Interviewer: A methionine sits in a helix of the target, between a cluster of aspartates and a pair of aromatic rings. The target is a polymerase beta nucleotidyltransferase domain-containing protein from candidate division TM6 bacterium GW2011_GWF2_30_66, possibly just one domain of it.

Target sequence: MSLKPEYKEKILGILTVLFPTAKIYLFGSRAGDKHGEMSDIDIAIEDITEIEPRRMGEAKNMLGESLIPYKIDIVNFHKVSKEMQYFIKKDGILWKS

Starting nanobody, numbered sequentially: QVQLVETGGGLVQPGGSLKLSCAASGSLFRFSSFGWYRQAPGKQRELVATMTILGETTSEDSVKGRFTISRDNAKNTVYLQMNSLKPEDTAVYYCNAEDQLEPDVEYWGQGTQVTVSS

Computed backbone of the complex, before any changes:
Amino acid sequence: MSLKPEYKEKILGILTVLFPTAKIYLFGSRAGDKHGEMSDIDIAIEDITEIEPRRMGEAKNMLGESLIPYKIDIVNFHKVSKEMQYFIKKDGILWKS
Amino acid sequence: QVQLVETGGGLVQPGGSLKLSCAASGSLFRFSSFGWYRQAPGKQRELVATMTILGETTSEDSVKGRFTISRDNAKNTVYLQMNSLKPEDTAVYYCNAEDQLEPDVEYWGQGTQVTVSS
């Protein structure tokens, strides 16, 4: 679960520019969901307005160029299944409200 | 590339046991719900057991108490433990994954044959 504060700050810096009104959650293995992998950073973005696919692509590109040494996966909270929404809220960590 | 691969089928006597494996690609495994289905010759494919991403499992009445679905996160593998096998369990068994990050997307394996003393 422990992630260097500089990585969290860099991720939030990028995501808050692109999604200034969104709630941002960390979920998956780094949020305490054990599935044998501690390497990936899984992020959910819950915005008040619909997120354009191009905006998501831009976020993925900027995160990929950030030099953070882990794979960062971002998802649109409203596009995942209701089961996954429940999982994110239950096991995830709210990084930004 | 193949997303789901079933193994572990074979010929077994009535009353015997068999353990099926369904290996998934890592990204598919983490956030999918899984199901095992079977199809006997000339029959429709039927659900056997399911597992949600929360780990909640179900088994259909015809196999309840005999078949158990489980997972090994280190191997990205879902299992079906089949005990007290009967001739009517003879079928091709399929693994199914429903991607919870993209809920309109599901995947099927190629199937593995289970034959009970034929």

How do they meet?

Designer: The structures and all effects on binding here are computed, not measured. That methionine, M84, touches the binder's F31 in CDR1, I53 in CDR2, and Q100 and L101 in CDR3. The binder's R30 forms salt bridges with the target's D40, D42 and D73, while L54 rests against the target's Y86 and F87.

Interviewer: All mutations are in the binder, each trial starting from the best design so far, the parent. What do L28K and S32Y do in CDR1?

Designer: Computed binding goes up, and this becomes the parent. L28 has no steady contact, whereas K28 forms salt bridges with the target's D40, D42 and D73, displacing R30 from that role. Position 32 makes no lasting contact either way, so the lysine's positive charge is the likelier cause, though it is not isolated.

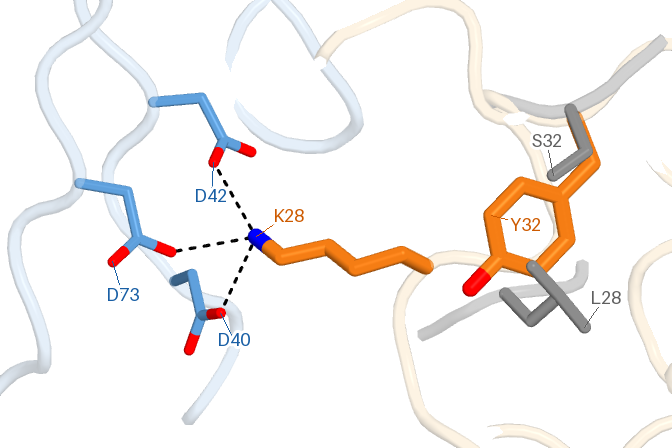
L28K and S32Y near the target's D40, D42 and D73, with old side chains gray, new ones orange and target residues blue. These views use one predicted model apiece and draw its polar contacts as dashes; the description keeps to bonds found in a majority of the models.

Interviewer: What about R30S, L54A and Q100I, one in each CDR?

Designer: Predicted binding is much weaker, with no reliable pose. In the parent, Q100 hydrogen-bonds to the target's S81 through backbone and side chain, and isoleucine cannot supply the side-chain bond. Alanine also offers the target's Y86 and F87 less surface than leucine, so several losses may combine.

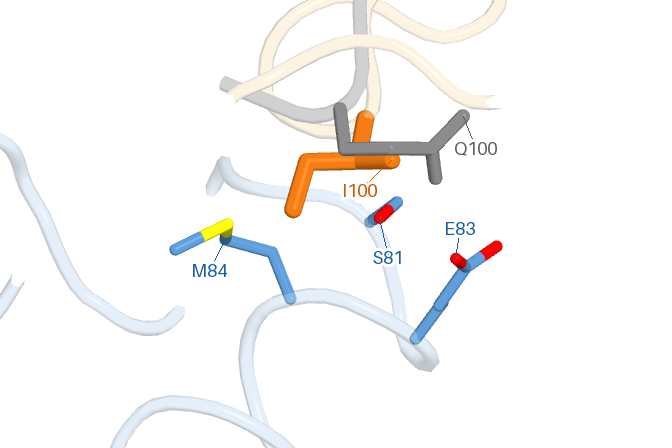
Q100I laid onto the parent's pose beside the target's S81, E83 and M84.

Interviewer: And F31V, L101I and P103A?

Designer: They are computed to be strongly unfavorable, leaving the binder's placement uncertain. The parent's F31 lies against the target's F27, G28, D42 and M84, L101 against F27 and M84, and P103 against V80 and S81. Shrinking or reshaping all three probably spoils a close fit.

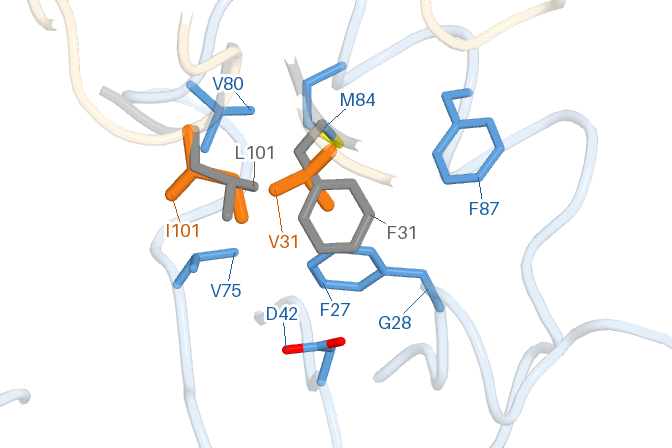
L101I and F31V amid the target's F27, G28, D42, V75, V80, M84 and F87.

Interviewer: How do K28M, F31Y and I53Y fare?

Designer: Computed binding drops sharply, and no dependable pose emerges. Methionine cannot make K28's salt bridges, and tyrosine may be too bulky where I53 meets the target's E83, M84 and F87. The added hydroxyl at 31 cannot be judged in this company.

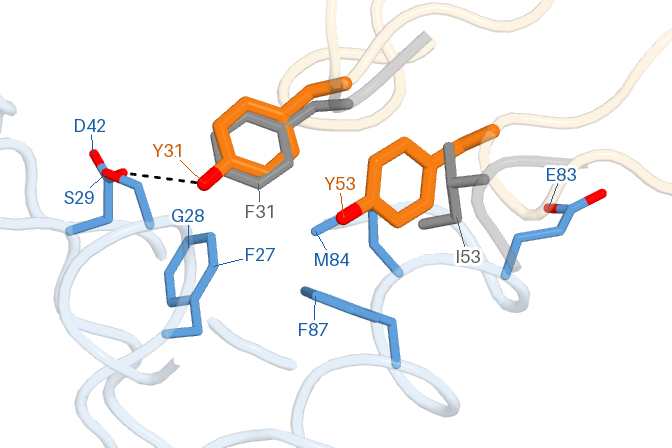
F31Y and I53Y with the target's F27, G28, S29, D42, E83, M84 and F87.

Interviewer: What happens with S33N in CDR1, plus I53T and L101I?

Designer: The set is predicted to impair binding severely, with no settled pose. S33 only grazes the target's E83, but I53 and L101 both touch its M84. A smaller, polar threonine and a differently branched isoleucine may cover that methionine poorly.

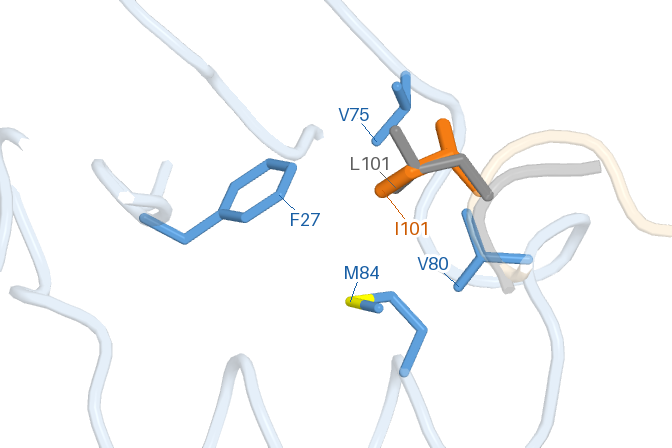
L101I beside the target's F27, V75, V80 and M84.

Interviewer: And I53L with P103Q?

Designer: Predicted binding is far weaker, without a trustworthy pose. Leucine keeps I53's greasy character but moves its branch, while glutamine replaces a rigid ring against the target's V80 and S81 with a flexible polar chain. Either could be responsible.

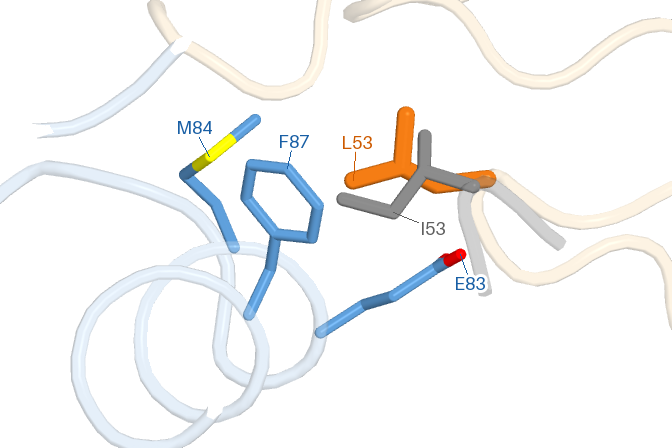
I53L against the target's E83, M84 and F87.

Interviewer: What of F31L and I53P?

Designer: Computed binding goes down steeply, and the pose is unresolved. Leucine gives up the flat ring at 31. Proline lacks a backbone NH, so it may break I53's backbone hydrogen bond to the target's E83 or bend the loop.

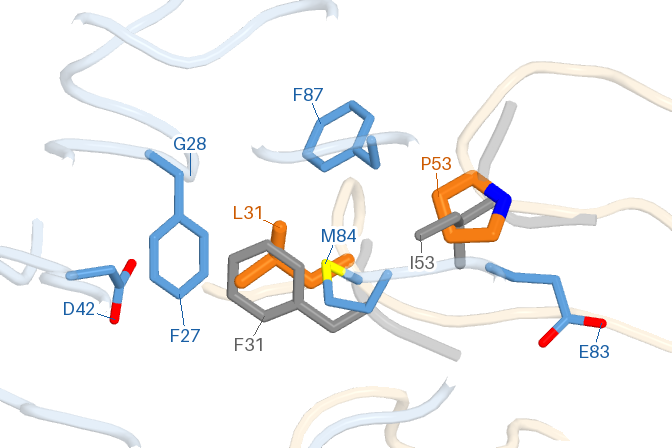
F31L and I53P with the target's F27, G28, D42, E83, M84 and F87.

Interviewer: How about S27F in CDR1, with R30S and L54I?

Designer: Predicted binding is about the same, so the parent stays. The binder's S27 and R30 lose modest contacts with the target's D40 and S29, respectively, and I54 keeps Y86 but not F87. Since R30S is tolerated here, L54A or Q100I more plausibly explains the earlier loss.

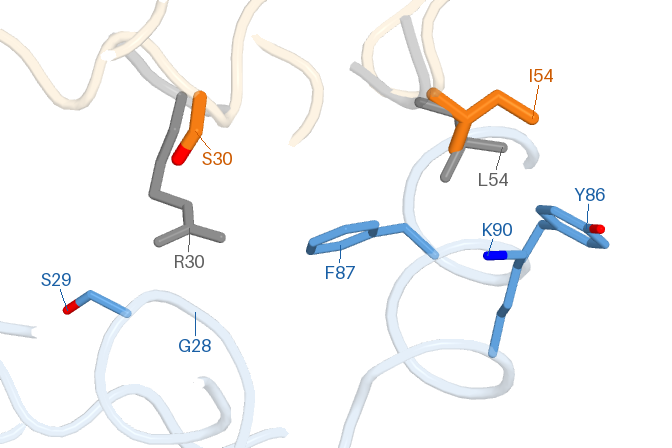
L54I and R30S near the target's G28, S29, Y86, F87 and K90.

Interviewer: What do T52H in CDR2, Q100K and L101I do?

Designer: They are computed to be highly unfavorable, yielding no credible pose. Histidine adds bulk where T52 touches the target's E83, and lysine may not reproduce Q100's bonding to S81. L101I has now appeared in three large losses, but never alone.

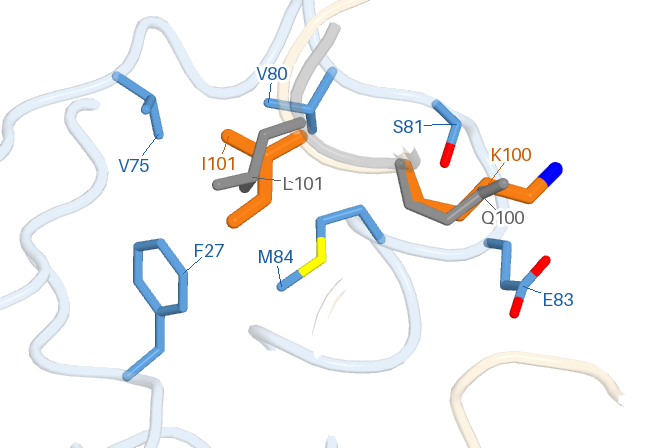
Q100K and L101I laid onto the parent's pose with the target's F27, V75, V80, S81, E83 and M84.

Interviewer: And T52N with E102Q in CDR3?

Designer: This pair is predicted to improve binding and becomes the parent. N52 touches the target's E83 just as threonine does, and position 102 has no steady partner, so the contacts don't explain the gain. Removing a negative charge near an acidic site might help.

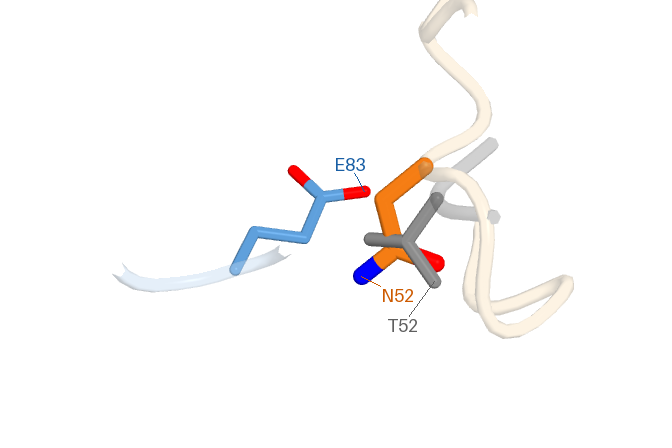
T52N beside the target's E83.

Interviewer: What about F31Y with E56D in CDR2?

Designer: Computed binding is essentially unchanged, and neither mutation is kept. Y31 gains a hydrogen bond to the target's D42 and retains F27 and M84, but loses G28. Position 56 stays out of steady contact. A new hydrogen bond need not bring a net gain.

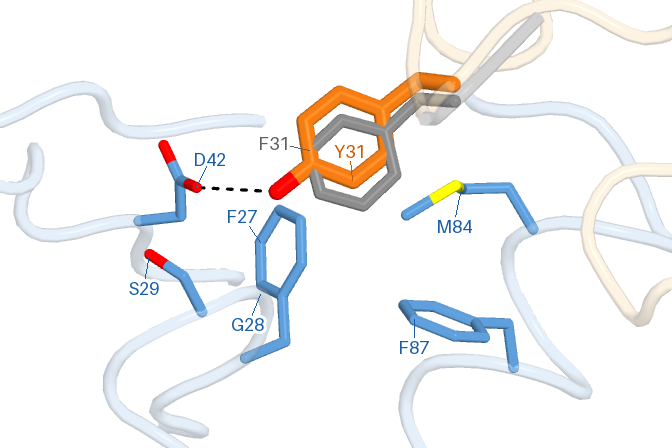
F31Y among the target's F27, G28, S29, D42, M84 and F87.

Interviewer: And F31Y with F34V in CDR1 and D104G in CDR3?

Designer: Predicted binding is stronger, and all three carry forward. Y31 again bonds to the target's D42, now keeping G28 and reaching F87, while the binder's P103 gains contact with K79. Positions 34 and 104 have no steady contacts. Given the previous trial, they may contribute indirectly, by adjusting the loops or shedding negative charge.

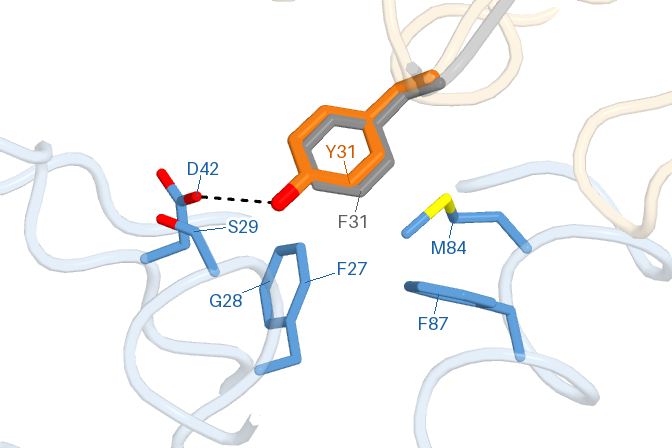
F31Y with the target's F27, G28, S29, D42, M84 and F87.

Interviewer: How do R30T and Q100F fare?

Designer: Computed binding goes down a long way, with no convincing pose. R30 only touches the target's G28 in this parent, whereas Q100 bonds to S81 and lies against E83 and M84. Losing its amide to a nonpolar ring is the likelier cause.

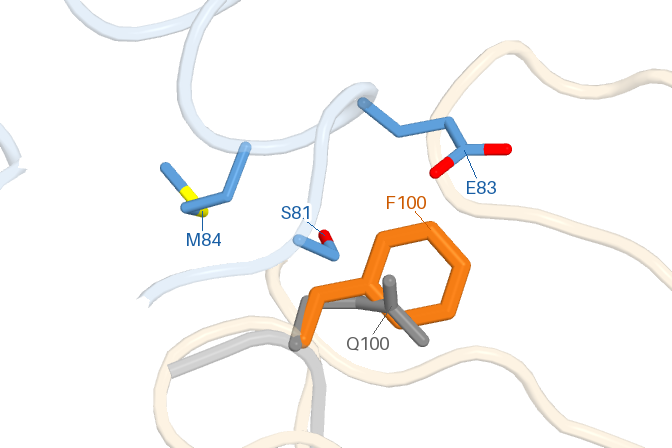
Q100F near the target's S81, E83 and M84.

Interviewer: What about N52F and L54E?

Designer: They are predicted to impair binding. F52 still touches the target's E83, but the binder's I53 loses its packing and backbone bond there. E54 keeps F87, loses Y86 and brings its negative charge near the target's D91, which probably repels it.

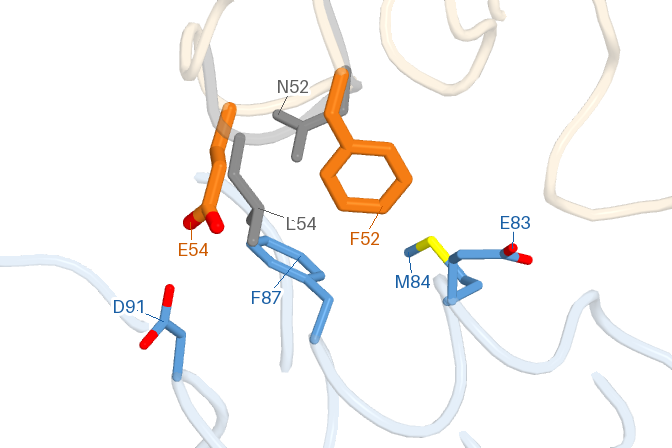
L54E and N52F with the target's E83, M84, F87 and D91.

Interviewer: And R30Y with Y31M?

Designer: The pair is computed to be unfavorable. Y30 adds a hydrogen bond to the backbone of the target's S29, but M31 loses G28, F87 and the bond to D42. A flexible methionine seems a poor substitute for the ring.

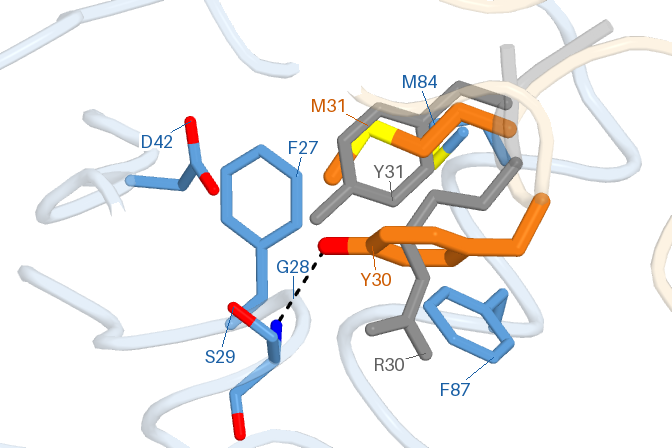
Y31M and R30Y near the target's F27, G28, S29, D42, M84 and F87.

Interviewer: What do S27E, L54Y and P103E do?

Designer: Predicted binding is weaker. E27 gains a salt bridge with the target's K71, and E103 a backbone hydrogen bond with K79. However, E103 loses V80, Y54 loses Y86, and I53's bond to E83 disappears. The new polar contacts apparently fail to compensate.

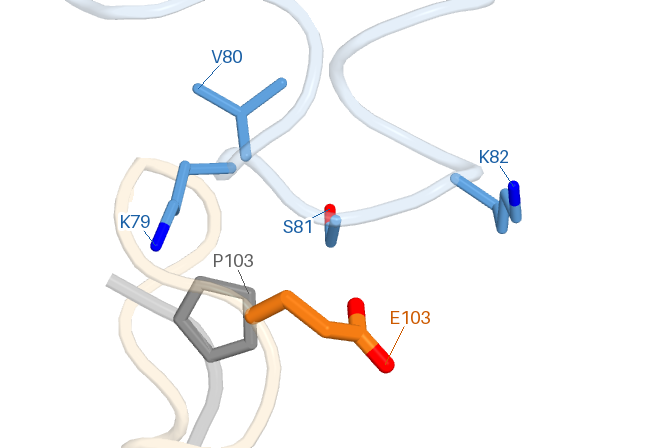
P103E beside the target's K79, V80, S81 and K82.

Interviewer: Which design is best overall?

Designer: The one carrying L28K, F31Y, S32Y, F34V, T52N, E102Q and D104G. Its predicted binding is much stronger than the starting design's, with moderate confidence in the modelled interface.

Its sequence: QVQLVETGGGLVQPGGSLKLSCAASGSKFRYYSVGWYRQAPGKQRELVATMNILGETTSEDSVKGRFTISRDNAKNTVYLQMNSLKPEDTAVYYCNAEDQLQPGVEYWGQGTQVTVSS

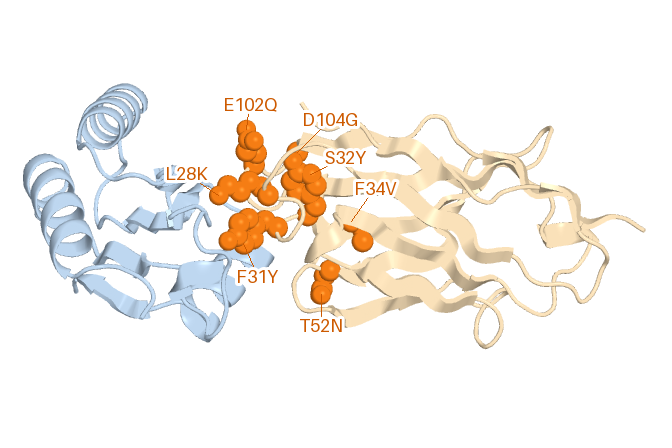
The final complex, target pale blue and binder pale orange, with side chains that differ from the start as orange spheres.

Interviewer: So what does this target want?

Designer: The predictions favor lysine at binder position 28, facing the target's three aspartates, and an aromatic ring at 31. Around the target's M84 they favor I53 and L101, with Q100 bonding to S81. Beyond these, they favor a mid-sized hydrophobic side chain at 54 against Y86, proline at 103 and a small polar residue at 52.

They argue against losing the ring at 31, replacing I53 or Q100, and putting an acid at 54, near the target's D91. Because every mutation comes with others, these preferences remain inferences.